A binder for this site had to combine charge pairing with backbone recognition on a chemically mixed surface, where lysines and an aspartate on helices lay beside strands and loops rich in valine, serine and glycine. The target was a bacterial thioredoxin-like fold domain-containing protein, and the binder was an antibody Fv. All structures and binding outcomes described here were predictions, with no affinity measurements behind them.

Target sequence: MQIKVIGTGCDKCDKLYGNTQEALTELGIEAQLEKVEDLLEIVKLGVMTSPSLMIDGKLVVSGQVVSKDKIKKLLRP

Starting design: VH: EVQLVESGGGLVKPGGSLKLSCTASGFTISNYETSWVRQTPEKRLEWVAFIEVYNDNAYYPDTVKGRFTISRDNAENTLYLQMSSLKSEDTAIYYCARNKEGDMDYWGLGTTLTVSS VL: DIQMTQSPSSLSASLGGRVTITCKASQDVDKLLAWYQHKPGKGPRLLIHYADKLQPGIPSRFSGSGSGRDYSFSISNLEPEDVATYYCLQTRDDYSFGAGTKLELK

Predicted structure:
């Protein structure tokens, strides 16, 4: 499982990253969690709103911080 | 200049339906998350809908879930709120807003819905 | 279901003065809190986001602070155009507004 938190290094991006890490820890899920901050890489992903969350290539959150509990639901569809 | 103009408000009887429109100018609606927020007669602000830009996921509070639908027409640069099964407590001024990083940074002037017998 | 308790419900203050408005969240909102100004016949205006960050174009006499559950908003050097209702908004888990604070001039 590959998970990307996408955004230009803003405080809200850090919050989404932390919430995602906590959700993974609480569910006992092993995943590759990455913060994508480089503008060129963000443009290649086609996601210009920040912060955003991508799970295995699928954009599941766009342009907002969501809680750990909502991320846990997104990880167990 | 960023502008949002709501329209379509009016007087509707309980159980009725109405579709609100919000036309954007000065930005492309397909590049931003957008929201609807209402102001009740008691001057409370209540969020009623949010739509993501890349996946069209929509979010609603329980008070309107199943009765309200947010949507958009990118060709017309327009956001919609379809409302059904209207109740007297849905009486409010309805605003559309552009979201940036989760915050609503530009709002329209509002359109008024009155739900009354 | 994060509830925001905003205080006071109304204020009266003199030109050039300073006022402070507070919002207390029922849960930690982790600085995901904004302040809005609302005047009759207009849409709300975003003043402050992320608890303490001033929006571009907003005068520096507006300020915000806080963390956890406890947040404050202040206006210094009050001007006639500051007559409005002010709202906090949490954005940590869905969106919920405080009940508002109506500011009037003496």
């Amino acid at each position: 499982m590959q998970i990307k938190v996408i955004g230009t290094g803003c405080d809200k991006c850090d919050k989404l990253y932390g919430n995602t890490q906590e959700a993974l820890t609480e569910l006992g899920i092993e995943a590759q969690l990455e913060k994508v901050e480089d503008l060129l890489e963000i443009v290649k992903l086609g996601v210009m709103t920040s912060p955003s969350l991508m799970i295995d290539g699928k954009l599941v959150v766009s342009g907002q911080v969501v809680s750990k509990d909502k991320i846990k639901k997104l990880l167990r569809p | 200049e960023v502008q949002l103009v709501e329209s379509g408000g009016g007087l509707v009887k309980p159980g009725g339906s109405l579709k609100l429109s919000c036309t954007a100018s000065g930005f492309t609606i397909s590049n931003y998350e957008t929201s609807w927020v209402r102001q009740t007669p008691e001057k409370r602000l209540e969020w009623v809908a949010f739509i993501e830009v890349y996946n069209d996921n929509a979010y609603y509070p329980d008070t309107v879930k199943g009765r309200f639908t947010i949507s958009r027409d990118n060709a017309e640069n327009t956001l919609y709120l379809q409302m059904s099964s209207l109740k007297s407590e849905d009486t409010a001024i309805y605003y559309c807003a552009r979201n940036k990083e989760g915050d609503m940074d530009y709002w329209g002037l509002g359109t008024t819905l009155t739900v009354s017998s | 279901d994060i509830q925001m308790t905003q205080s006071p419900s109304s204020l009266s203050a003199s030109l050039g003065g300073r006022v402070t408005i507070t919002c207390k969240a029922s849960q930690d909102v982790d600085k995901l809190l904004a302040w809005y100004q609302h005047k009759p016949g207009k849409g709300p205006r975003l003043l402050i986001h992320y608890a303490d960050k001033l929006q571009p174009g907003i005068p520096s006499r507006f300020s915000g602070s806080g963390s956890g559950r406890d947040y404050s908003f202040s206006i210094s050097n009050l001007e006639p155009e500051d007559v409005a209702t002010y709202y906090c908004l949490q954005t940590r888990d869905d969106y919920s507004f405080g009940a508002g604070t109506k500011l009037e001039l003496k």

Numbering was sequential along each chain. Initially, heavy Glu33 hydrogen-bonded to target Thr49 and Ser62, while CDR-H2 engaged the stretch from target Leu59 to Gln64 and CDR-H3 reached target Lys12 and Gly63. The light chain met target Asp11, Lys12, Lys15, Gln64, Val65 and Lys70. Each step was compared with the incumbent, the best design up to that point.

The first step, heavy Y54F in CDR-H2, greatly decreased predicted affinity. Heavy Tyr54 had rested against target Val47, Thr49 and Leu59 and hydrogen-bonded to the backbone of target Met48. The variant could not be placed reliably. Because only a hydroxyl was removed, a wholly nonpolar side chain may have been unsuitable here.

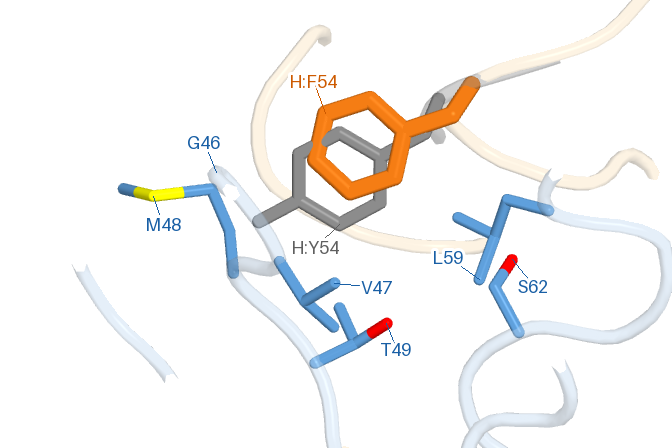
Heavy Y54F is shown near target Val47, Met48, Thr49 and Leu59, with the old side chain gray, the new one orange and target residues blue. Only one of the repeated predictions is pictured each time, with dashes for its possible hydrogen bonds; a bond that most other predictions lack is treated as absent in the text.

Heavy N31D with heavy Y59D gave weaker predicted binding. Heavy Asn31 in CDR-H1 had only grazed target Thr49, and heavy Tyr59 in CDR-H2 had brushed target Val60 and Gln64. The binding geometry became uncertain, and neither new carboxylate could be blamed individually.

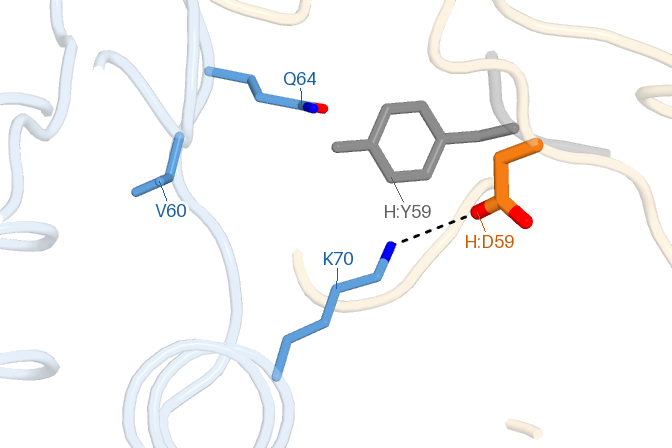
Heavy Y59D is shown with target Val60, Gln64 and Lys70.

Heavy Y59R, tested alone, ranked worse. A flexible cation replaced the aromatic ring, and no dependable binding mode emerged. The tyrosine's marginal contacts did little to explain the loss.

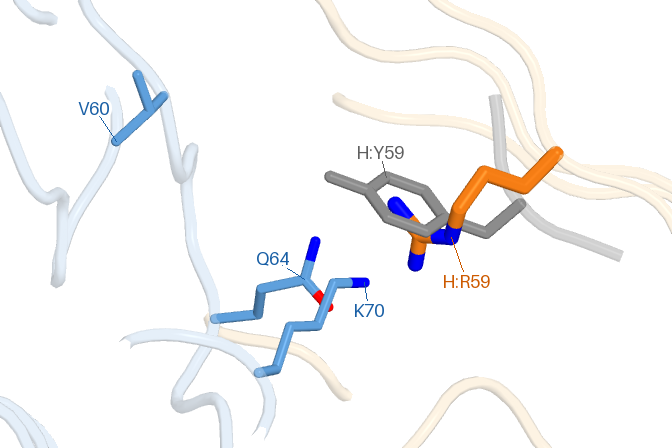
Heavy Y59R is shown with target Val60, Gln64 and Lys70.

In CDR-H3, heavy E101N was predicted to be tolerated, ranking about level with the incumbent. The asparagine kept the main-chain hydrogen bond to target Lys12 and added a bond to target Ser50, but light Tyr50 lost its packing against target Lys12. These changes may have offset each other, and the starting design remained the incumbent.

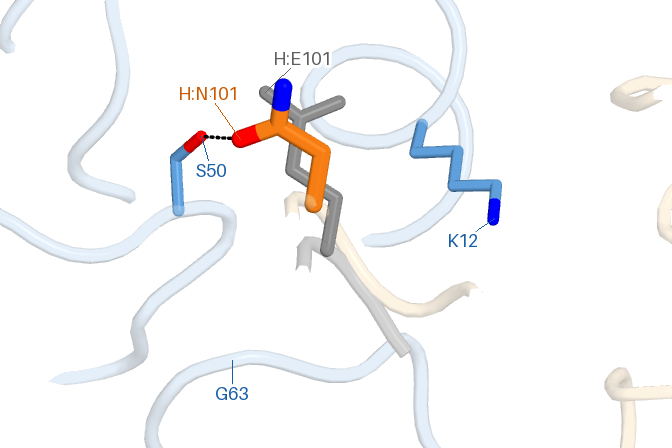
Heavy E101N is shown with target Lys12, Ser50 and Gly63.

Light D93Y and light D94I together were predicted to be highly damaging. Both CDR-L3 aspartates had formed salt bridges with target Lys70, and the variant had no reliable placement. Bulky, uncharged replacements probably deprived that lysine of its partners, although their separate effects were unknown.

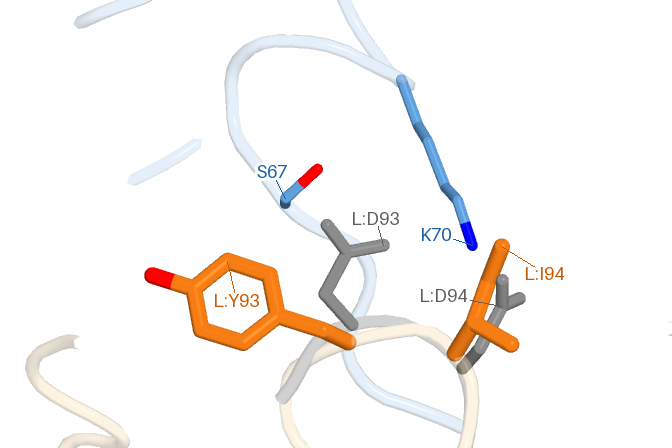
Light D93Y and D94I, overlaid on the incumbent's pose, are shown with target Ser67 and Lys70.

Predicted affinity decreased sharply with light L32Q in CDR-L1. The leucine had lain against target Lys12 and Val65, whereas the glutamine's contacts could not be established. Lysine has a long hydrocarbon stem, which together with valine plausibly offered a surface better suited to leucine than to an amide.

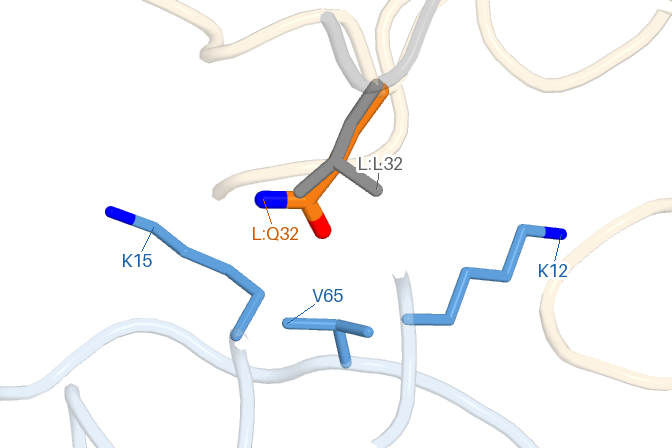
Light L32Q is shown with target Lys12, Lys15 and Val65.

Heavy Y54V ranked far worse. The short, branched valine lacked both the reach and the polar tip of the tyrosine that had extended to target Met48, and the complex was poorly defined. As with phenylalanine, a purely hydrocarbon side chain appeared to be a poor match.

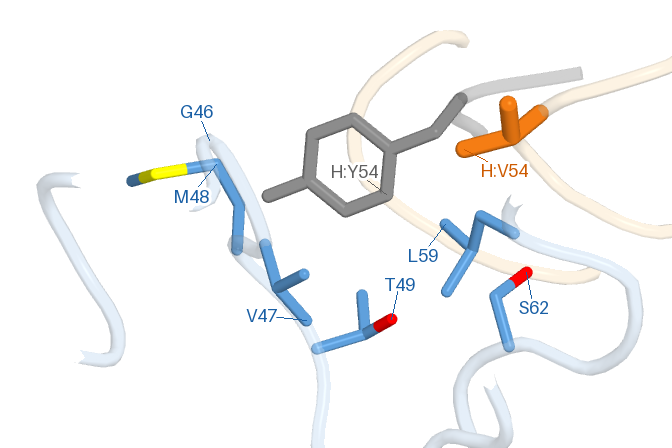
Heavy Y54V is shown with target Val47, Met48, Thr49 and Leu59.

Light Y50F in CDR-L2 increased predicted affinity and became the incumbent. The ring retained its packing against target Asp11 and Lys12 and now also met target Lys15. The hydroxyl had made no evident hydrogen bond to the target, so removing it may have let the ring settle among the lysine stems.

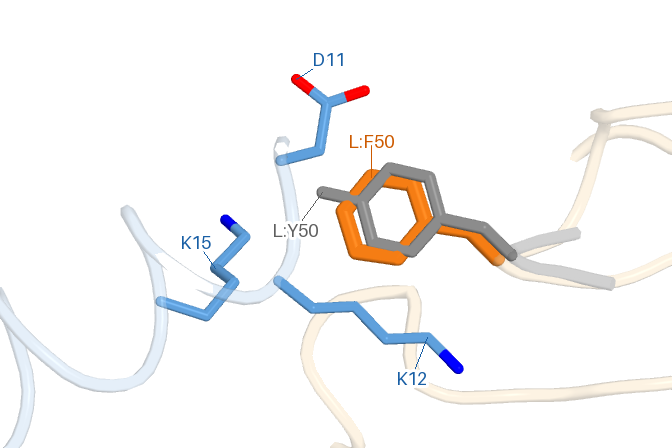
Light Y50F is shown with target Asp11, Lys12 and Lys15.

Heavy E101Q combined with heavy D105E was expected to enhance affinity, and both mutations were carried forward. Heavy Gln101 preserved the main-chain bond to target Lys12, and gained a hydrogen bond to target Ser50 and packing against target Pro51. Heavy position 105 made no persistent target contact with either acid. The contacts pointed toward the glutamine, which is longer than the asparagine tried earlier, but no variant isolated its contribution.

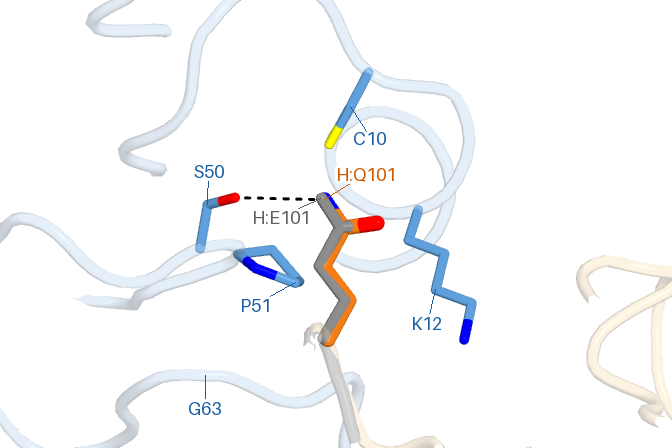
Heavy E101Q is shown with target Lys12, Ser50 and Pro51.

With heavy N57L, predicted binding was much weaker. Heavy Asn57 in CDR-H2 had hydrogen-bonded to the backbone of target Val60, and the variant lacked a trustworthy binding mode. Leucine is similar in size but cannot make that bond, which suggested that the strand needed a polar partner.

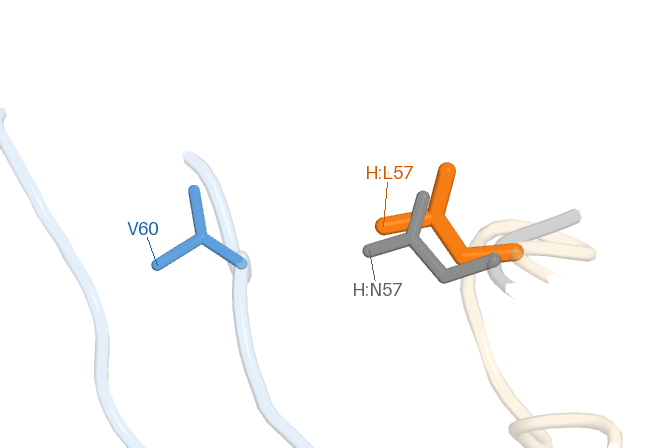
Heavy N57L is shown with target Val60.

Heavy V53L was expected to reduce affinity substantially. The valine had made only glancing contact with target Thr49 and Ser62, while the leucine formed a main-chain hydrogen bond to target Ser62. That apparent gain left the poor outcome unexplained.

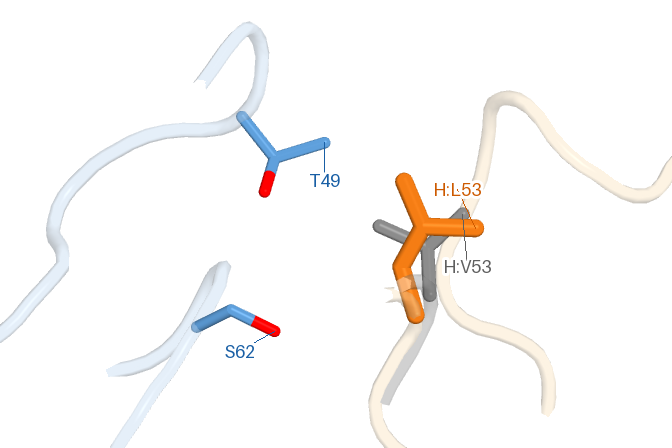
Heavy V53L is shown with target Thr49 and Ser62.

The heavy F50Y mutation caused a large decrease in predicted affinity. Heavy Phe50 in CDR-H2 had pressed against target Gln64, but the tyrosine variant could not be positioned with confidence. The added hydroxyl may have been crowded, or buried without a partner.

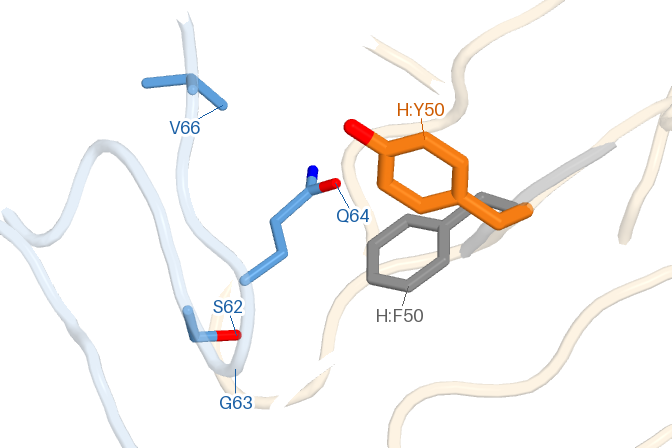
Heavy F50Y, overlaid on the incumbent's pose, is shown with target Ser62, Gly63, Gln64 and Val66.

Heavy Y54K was predicted to be advantageous and was retained. The lysine kept the packing against target Leu59 but gave up the tyrosine's contacts with target Val47, Met48 and Thr49. Meanwhile, heavy Glu52 gained a hydrogen bond to target Gln64, and the heavy Val53 backbone gained one to target Ser62, suggesting that the loop had adjusted. The bond to target Met48 was therefore dispensable. A long side chain with a polar end, shared by tyrosine and lysine but not phenylalanine or valine, could account for the whole series.

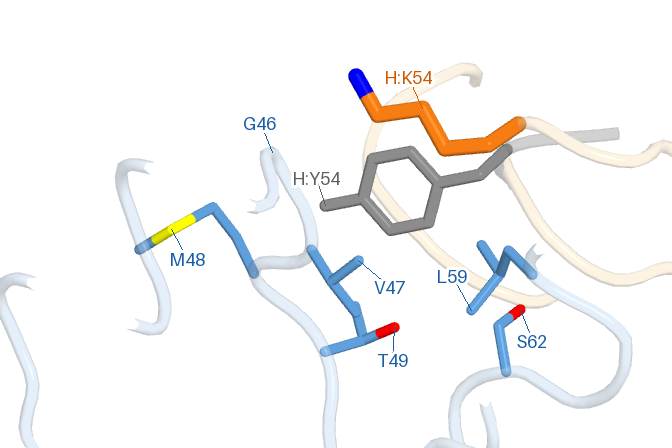
Heavy Y54K is shown with target Val47, Met48, Thr49 and Leu59.

Heavy Y59L paired with light L32N ranked far worse. In this incumbent, heavy Tyr59 leaned on target Lys70, and light Leu32 covered target Lys12, Lys15 and Val65. The variant's contacts were unresolved. The result agreed with the earlier amide at light position 32, but either mutation could have contributed.

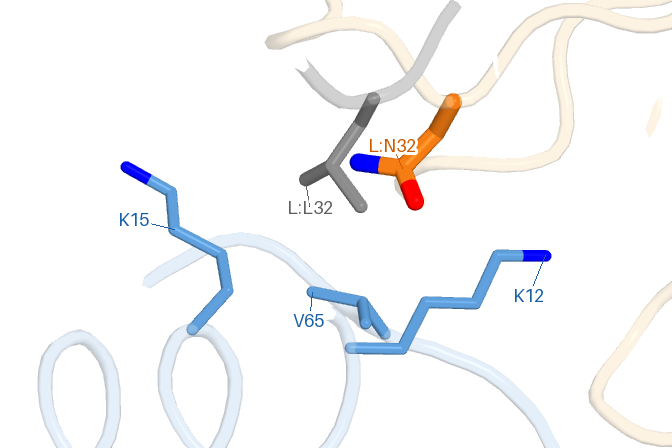
Light L32N is shown with target Lys12, Lys15 and Val65.

Predicted binding was much weaker with heavy Y59E alone. Although glutamate might in principle pair with target Lys70, no convincing complex replaced the one in which tyrosine had lain against it. Since both positive and negative replacements fared poorly, the ring's shape probably mattered more than charge.

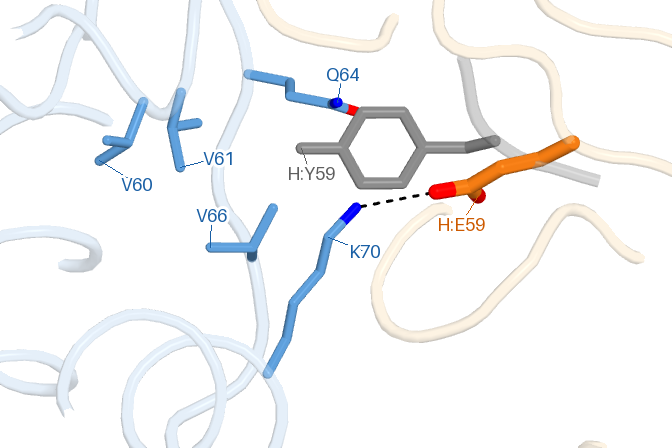
Heavy Y59E is shown with target Val60, Gln64 and Lys70.

Light F50Y, restoring the original tyrosine, decreased predicted affinity. Packing against target Asp11 and Lys12 persisted, while that against target Lys15 disappeared. This mirrored the forward mutation and supported a preference for phenylalanine.

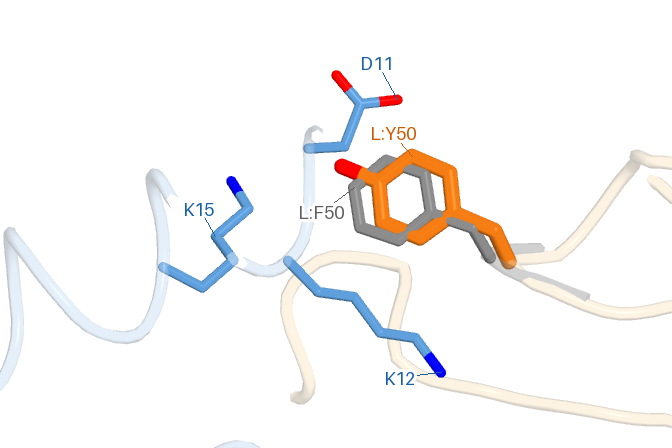
Light F50Y is shown with target Asp11, Lys12 and Lys15.

Heavy D103N with light D94L was predicted to be severely damaging. Heavy Asp103 had formed a salt bridge with target Lys12, and light Asp94 with target Lys70. The variant had no dependable placement. Loss of charge pairing was a likely cause, but could not be apportioned between the mutations.

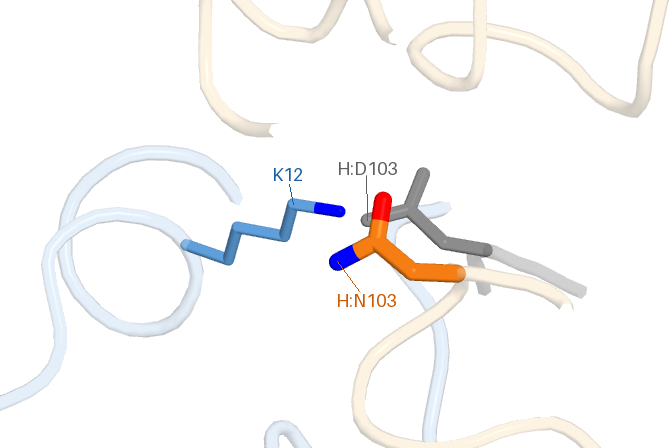
Heavy D103N, overlaid on the incumbent's pose, is shown with target Lys12.

The best design overall carried heavy Y54K, E101Q and D105E together with light Y50F. It ranked far better than the start, and its interface was predicted with confidence.

Final design: VH: EVQLVESGGGLVKPGGSLKLSCTASGFTISNYETSWVRQTPEKRLEWVAFIEVKNDNAYYPDTVKGRFTISRDNAENTLYLQMSSLKSEDTAIYYCARNKQGDMEYWGLGTTLTVSS VL: DIQMTQSPSSLSASLGGRVTITCKASQDVDKLLAWYQHKPGKGPRLLIHFADKLQPGIPSRFSGSGSGRDYSFSISNLEPEDVATYYCLQTRDDYSFGAGTKLELK

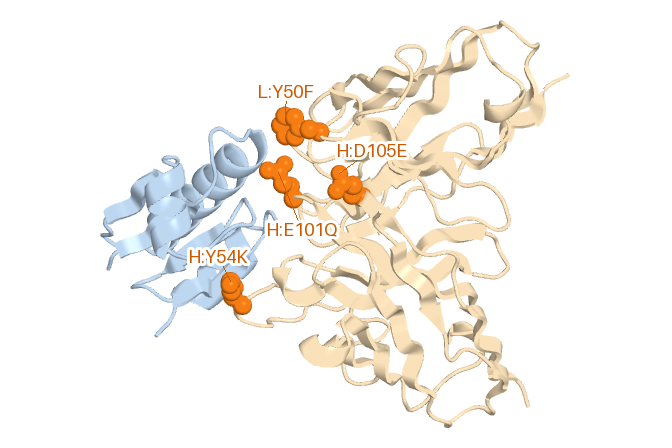
The final complex is shown with the target pale blue, the binder pale orange and the side chains differing from the start as orange spheres.

Overall, the predictions favored meeting the target's lysines with both acids and nonpolar surfaces. Heavy Asp103 paired with target Lys12, and light Asp93 and Asp94 with target Lys70, although these acids were only replaced in pairs. Light Leu32 and Phe50 lay against target Lys12 and Lys15, while heavy Tyr59 lay against target Lys70. The salt bridges from light Asp30 to target Lys15 and light Lys53 to target Asp11 went untested.

Along the strand and adjoining loops, the favored design supplied hydrogen bonds from heavy Glu33, Glu52, Asn55, Asn57 and Gly102 and light Tyr95, though only heavy Asn57 among these was tested. The predictions preferred a long, polar-tipped residue at heavy 54, with lysine the best tried, and glutamine at heavy 101 when accompanied by heavy Glu105. They disfavored purely nonpolar residues at heavy 54, leucine at heavy 53 or 57, an amide at light 32, a ring hydroxyl at position 50 of either chain, replacement of heavy Tyr59, and removal of the acids facing the target's lysines.